Student: The target is an Ig-like domain of rat muscle, skeletal receptor tyrosine protein kinase: PVITTPLETVDALVEEVATFMCAVESYPQPEISWTRNKILIKLFDTRYSIRENGQLLTILSVEDSDDGIYCCTANNGVGGAVESCGALQ
The starting antibody Fv, numbered sequentially along each chain, is: VH: QVQLQQSGPRLVRPSQTLSLTCAISGDSISTRGQVWSWIRQSPSRGLEWLGRTIYYARFLNDYAVSVKSRITVNPDTSRNQFTLQLNSVTPEDTALYYCAREEREDHSRFLLYWGQGTLVTVSS VL: QSALTQPASVSGSPGQSITISCTGTSSGVRDLESVSWYQQHPDKAPKVLLYDVSERPSGVSSRFSGSKSGNTASLTISGLQAEDQADYHCSSINSNSEWVFGGGTKLTVL

The predicted pose of the binder on its target:
């Protein structure tokens, strides 16, 4: 897989929405996962909204504790995983 | 105690818009972090989640891929309710429709509060 | 596409224990770490029995228990009673953050 839009640093105020985009071109379709500070962000956590087959991570209401390094990892099982990271401030 | 009361027409003709309302008592629709969903149930497809609206400073909507092009969920804070609109219906949209409130515990989600259900028939 | 697979029906006699399985596929459903189970009597809305595989909401009998092994979650009903006759649905979140449901299992109490 190839990440076509690398993550950028996002500045957000408390209670605002913050969004990270990880656009990926891949065949077969990739599995995309997200981490914050190397800890997996789980799909059932409703403060995070994940859309577009994993490519869009939205933090619905930013808190001070959301500060950190966010990474997306794309893996299609064929060509090895690719990763991109950006900070939230 | 949270209660969800549904209303809306039970017969809709093909190509029209299905519109259902879920009135909330015992909680506010604009409670921060609360998730309000629509689910339907049919014999052929079982339970299907259709979409949700979530309040975090503003309402944010999320829809199932299968209906994304036709669905709108509209929160209404003044009436403490939310509506489902499903455009361009066909007989395949005949189902028992439920509204629900999602509950969150630690690292899990589940649908704790459900409306009473509204059977909507799409037929000529 | 991928869904959660449940047996169509199970049966048991009063007092016995029964188990209903829910198996995810490798496509469409991520890991079964957060499975919930719903009981549905005729003409009623579903009622949650378990969340996060094995946690019971307040008011749900300890006769209902859950477990997971690999990509299969299980609901066990011990001390089967006539009022347990109902449909049972498992549910999880797929890779698009959508709720997905199993096809349901009709439990008949003999």

Tutor: Every structure and binding effect here is inferred by computation, not observed.

Student: Heavy-chain Y56 rests against target R47, L60 and S61. Does Y56F make the binder stick better?

Tutor: No, predicted binding stays roughly where it is, so the parent sequence stands. Phenylalanine touches the same residues, suggesting that the hydroxyl adds little.

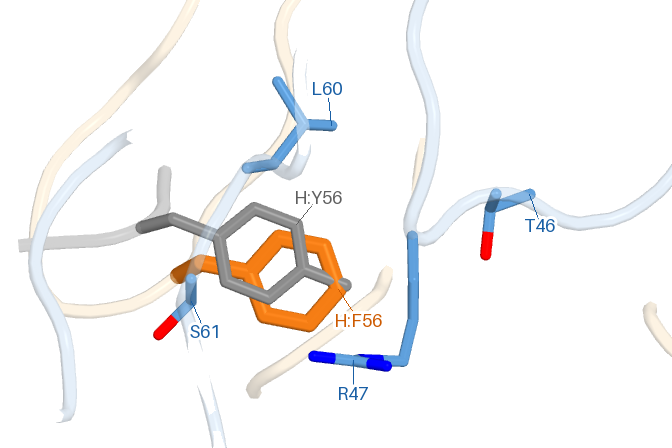
Heavy-chain Y56F, with the old side chain gray, the new one orange, and target T46, R47, L60 and S61 blue. These views use one predicted model apiece and draw its polar contacts as dashes; only those that persist from model to model count as bonds in the text.

Student: Light-chain I93 only grazes target L43. Good or bad for binding: I93L?

Tutor: Good, by prediction, and this variant becomes the parent sequence. Leucine settles against L43, probably because branching farther from the backbone helps it reach that hydrophobic neighbor.

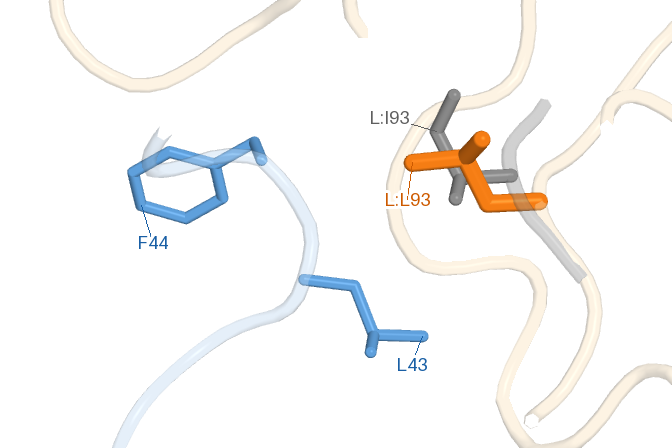
Light-chain I93L beside target L43 and F44.

Student: Light-chain R30 forms a salt bridge with target E31. How does R30I compare with the parent sequence?

Tutor: It is expected to underperform badly and is dropped. No reliable pose emerges, so I can only infer that this CDR-L1 position needs arginine's charge or reach.

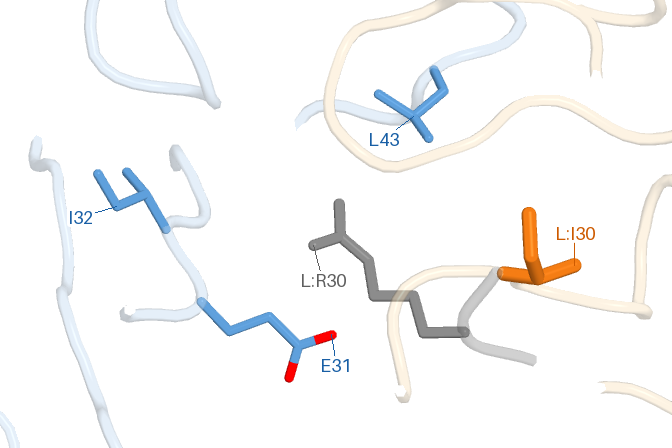
Light-chain R30I laid onto the earlier pose, near target E31, I32 and L43.

Student: The backbone of heavy-chain N61 hydrogen-bonds to target R51. Is N61G an upgrade or a downgrade?

Tutor: Neither; it is a predicted sideways move, and asparagine stays. Glycine makes no lasting contact, but heavy-chain Y56 gains a hydrogen bond to target R47's backbone, which may compensate.

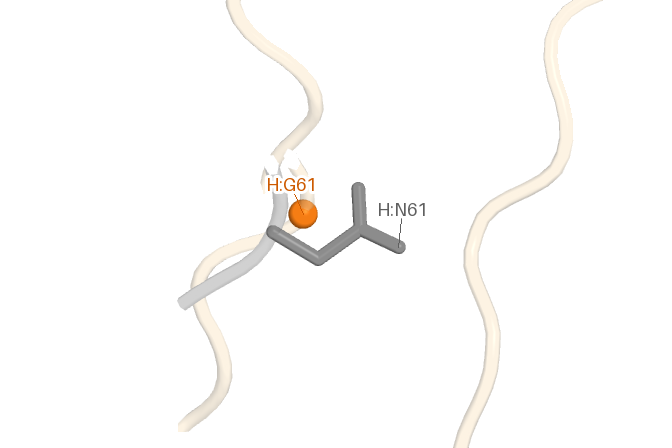
Heavy-chain N61G, with no target residue close enough to draw.

Student: Heavy-chain L60, in CDR-H2, lies against the target's own L60. How does L60H look?

Tutor: Very promising: modelled binding improves greatly, giving a new parent sequence. Histidine keeps that contact, while heavy-chain I54 leaves target L60 and light-chain S27 meets target E31. A polar ring may suit this spot, but the contacts don't explain so large a gain.

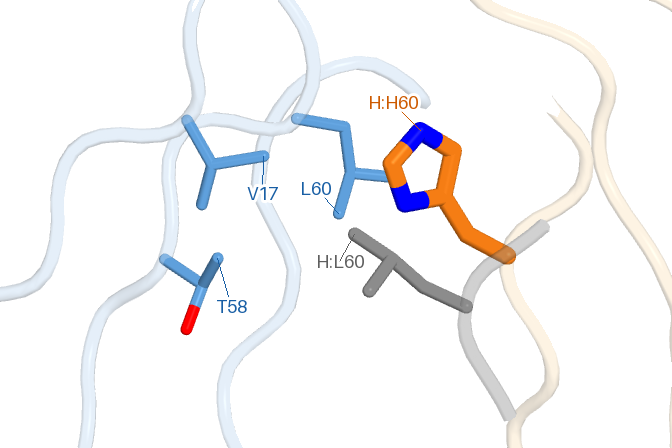
Heavy-chain L60H among target V17, T58 and L60.

Student: Heavy-chain H107, in CDR-H3, leans on target F44. Does H107D strengthen binding?

Tutor: No, computed binding is about the same, and histidine stays. Aspartate still touches F44, so a ring seems optional here. Heavy-chain R104 gains contact with F44 but loses its hydrogen bond to target T46.

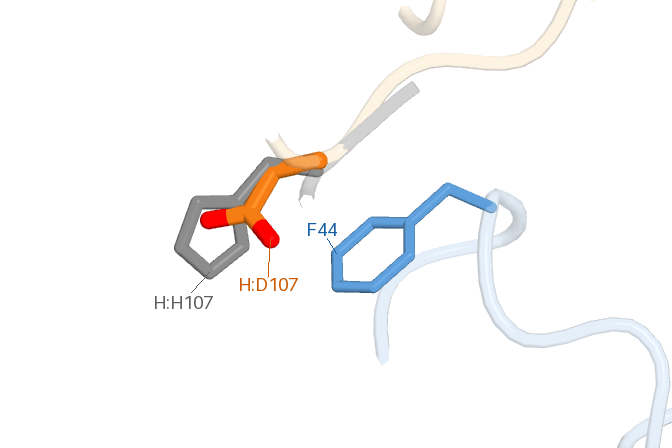
Heavy-chain H107D next to target F44.

Student: Heavy-chain Q34 has no stable contact, Y56 touches target T46, R47, L60 and S61, and both Y56 and heavy-chain R104 hydrogen-bond to T46. Good or bad: Q34V, Y56R and R104T together?

Tutor: Good, the predictions say, and all three enter the parent sequence. V34 still lacks a partner, R56 hydrogen-bonds to both the side chain and backbone of target T46, and T104 meets target F44. Heavy-chain I54 regains target L60, and heavy-chain R58 reaches target E15 and V17. A better fit around T46 and F44 is plausible, but no single replacement can take the credit.

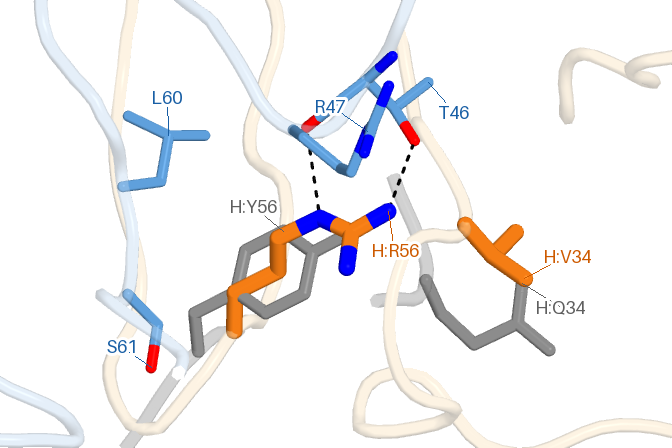
Heavy-chain Y56R and Q34V, with target T46, R47, L60 and S61.

Student: Heavy-chain R109 lies along target F44 and T46 and hydrogen-bonds to F44's backbone. How does R109W measure up?

Tutor: It is predicted to fall far below the parent sequence. Tryptophan touches both residues but loses the hydrogen bond, and heavy-chain G33, V35 and I54 lose contacts too. Light-chain S97 gains a bond to target L43's backbone, yet a rigid ring apparently cannot replace a flexible, charged donor.

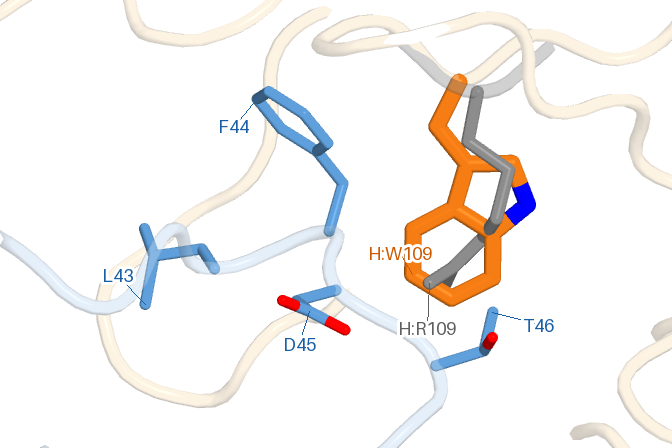
Heavy-chain R109W beside target L43, F44, D45 and T46.

Student: Besides those R109 contacts, heavy-chain R58 touches target V17 and bonds to E15's backbone, while light-chain R30 now touches target S33 and L43 and bonds to I41's backbone. Is combining heavy-chain R58K and R109Y with light-chain R30N an upgrade or a downgrade?

Tutor: A large predicted downgrade, so none is kept. K58 has no stable contact, Y109 retains only packing against target F44, and N30 just brushes target E31. Losing the arginines' bonds to the target backbone may be responsible, though this variant cannot apportion the blame.

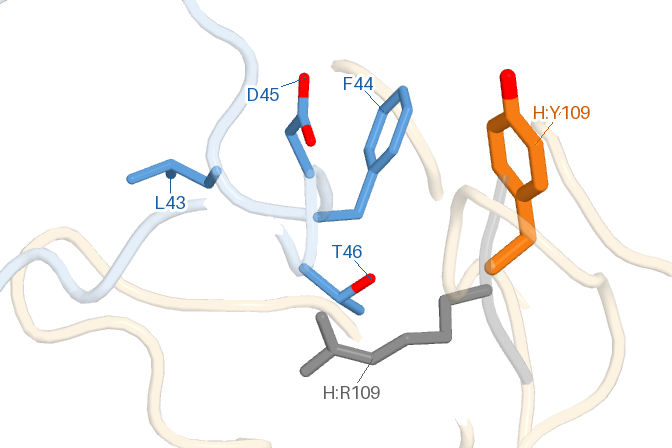
Heavy-chain R109Y beside target L43, F44, D45 and T46.

Student: Heavy-chain R56 hydrogen-bonds to target T46, heavy-chain H60 to target L60's backbone, and light-chain N96 to target R51, E52 and N53. How do R56F, H60P and N96D look together?

Tutor: Very poor; expected binding deteriorates sharply, and the variant is discarded. Its pose is too uncertain to read. Phenylalanine and proline lack hydrogen-bond donors, and aspartate might repel target E52, but these possibilities cannot be separated.

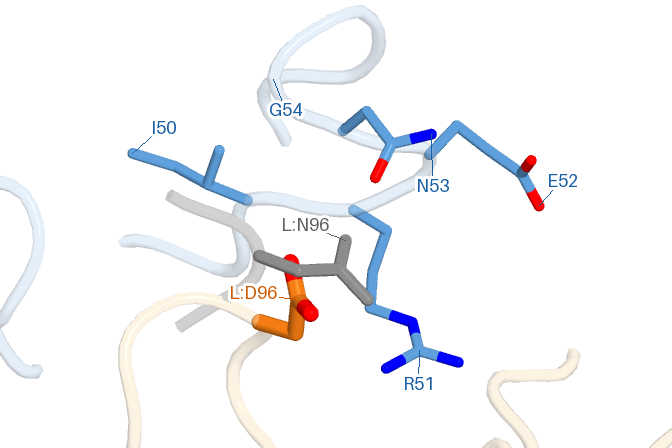
Light-chain N96D with target I50, R51, E52, N53 and G54.

Student: Light-chain D31 has no persistent target contact. Does D31P improve binding?

Tutor: No, predicted binding hardly moves, and aspartate stays. Proline finds no partner either, which probably explains the tolerance.

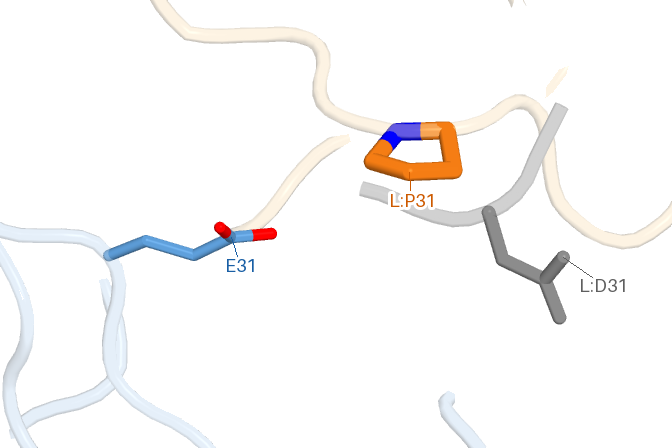
Light-chain D31P near target E31, with the old binder laid onto the new pose.

Student: Heavy-chain R58 contacts target V17 and the E15 backbone. Good or bad: R58K alone?

Tutor: Neither, as modelled, so the parent sequence holds. Lysine loses the E15 bond and only skims V17, while light-chain S95 gains a backbone bond with target G54. The earlier setback involving R58K therefore more likely reflects heavy-chain R109Y, light-chain R30N or both.

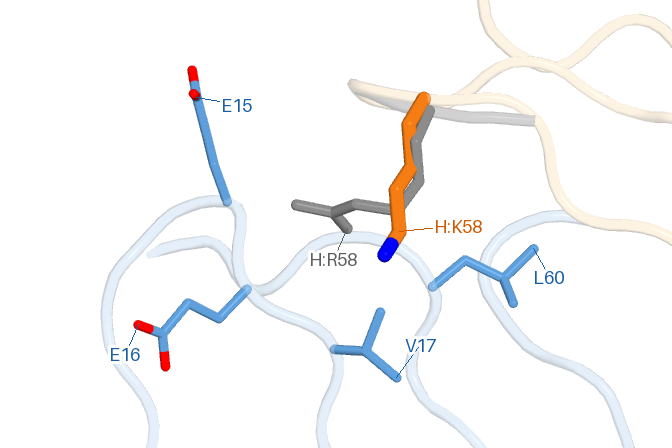
Heavy-chain R58K with target E15, E16, V17 and L60.

Student: Heavy-chain G33 bonds through its backbone to target T46, heavy-chain S108 grazes target F44, and light-chain G28 grazes target E31. How does a variant with G33L, S108F and G28K compare?

Tutor: It is predicted to underperform and is set aside. L33 adds packing against target T46 and R47, F108 presses on F44, and K28 remains marginal. However, heavy-chain R56 trades its T46 hydrogen bonds for bonds to target L60 and S61. The added bulk may displace useful contacts, though no one replacement is isolated.

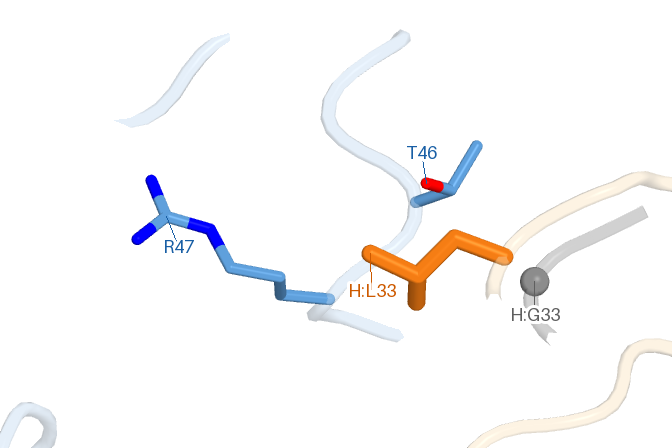
Heavy-chain G33L beside target T46 and R47.

Student: Heavy-chain V35, in CDR-H1, sits against target T46. Is V35A an upgrade or a downgrade?

Tutor: A computed downgrade, so valine stays. Alanine seems too short to reach T46. Heavy-chain I54 also loses target L60, and heavy-chain D62 loses its salt bridge to target R51, suggesting wider loosening.

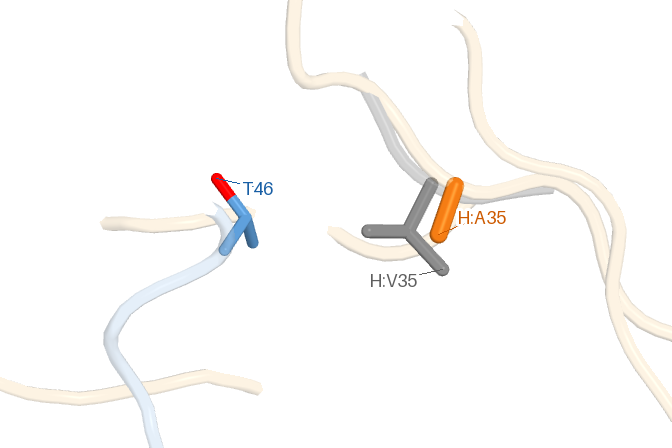
Heavy-chain V35A next to target T46.

Student: Light-chain L93, in CDR-L3, now nestles against target L43 and F44. How does L93V look?

Tutor: Poor; predicted binding weakens, and leucine remains. Valine keeps L43 but misses F44, and some heavy-chain contacts with target T46 and V17 disappear. As with isoleucine, branching close to the backbone appears to fit less well.

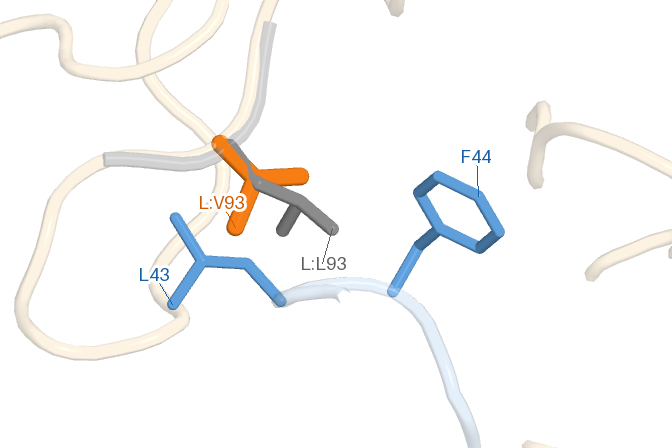
Light-chain L93V beside target L43 and F44.

Student: Heavy-chain S108 makes only glancing contact with target F44. Does S108I tighten binding?

Tutor: No, it makes predicted binding worse and is not kept. Isoleucine still only brushes F44, while heavy-chain G33 and R56 lose contacts with target T46, and heavy-chain R58 leaves target V17. Its bulk may shift the binder without adding useful packing.

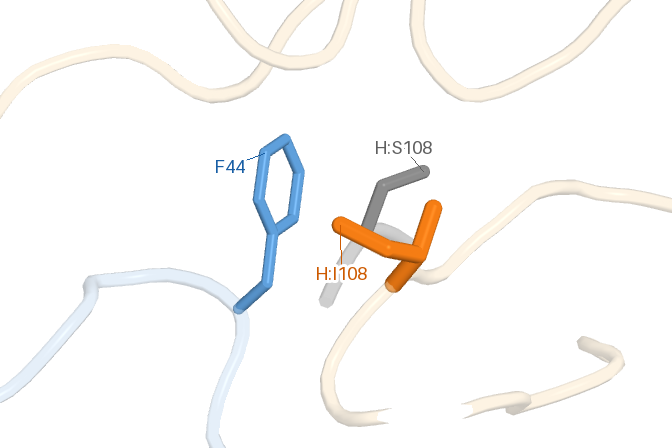
Heavy-chain S108I next to target F44.

Student: Which design is best overall?

Tutor: The one carrying heavy-chain Q34V, Y56R, L60H and R104T with light-chain I93L. Its interface is confidently modelled, and it is predicted to bind far better than the start: VH: QVQLQQSGPRLVRPSQTLSLTCAISGDSISTRGVVWSWIRQSPSRGLEWLGRTIYRARFHNDYAVSVKSRITVNPDTSRNQFTLQLNSVTPEDTALYYCAREETEDHSRFLLYWGQGTLVTVSS VL: QSALTQPASVSGSPGQSITISCTGTSSGVRDLESVSWYQQHPDKAPKVLLYDVSERPSGVSSRFSGSKSGNTASLTISGLQAEDQADYHCSSLNSNSEWVFGGGTKLTVL

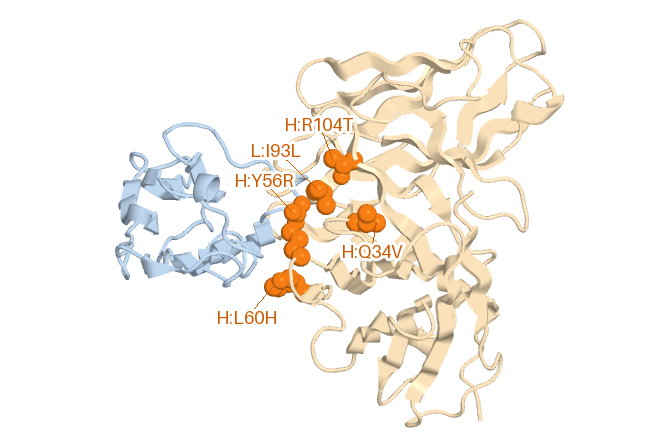
The final complex, with the target pale blue, the binder pale orange, and side chains that differ from the start as orange spheres.

Student: What does this target want from a binder?

Tutor: The predictions favor covering target L43 and F44 with leucine at light-chain 93, flanked by arginines at light-chain 30 and heavy-chain 109 that both pack and hydrogen-bond to the target backbone. Around target T46 they favor heavy-chain V35 and, as part of a group, heavy-chain R56 with T104 nearby on F44. Against target L60 they strongly prefer histidine to leucine at heavy-chain 60.

Charge pairs complete the modelled interface, though no variant replaces them: heavy-chain D62 and light-chain E98 with target R51, and heavy-chain R32 and K68 with target E63 and E52, respectively.

The predictions argue against aromatic rings at heavy-chain 109, isoleucine at light-chain 30, shorter side chains at heavy-chain 35 or light-chain 93, and added bulk at heavy-chain 108.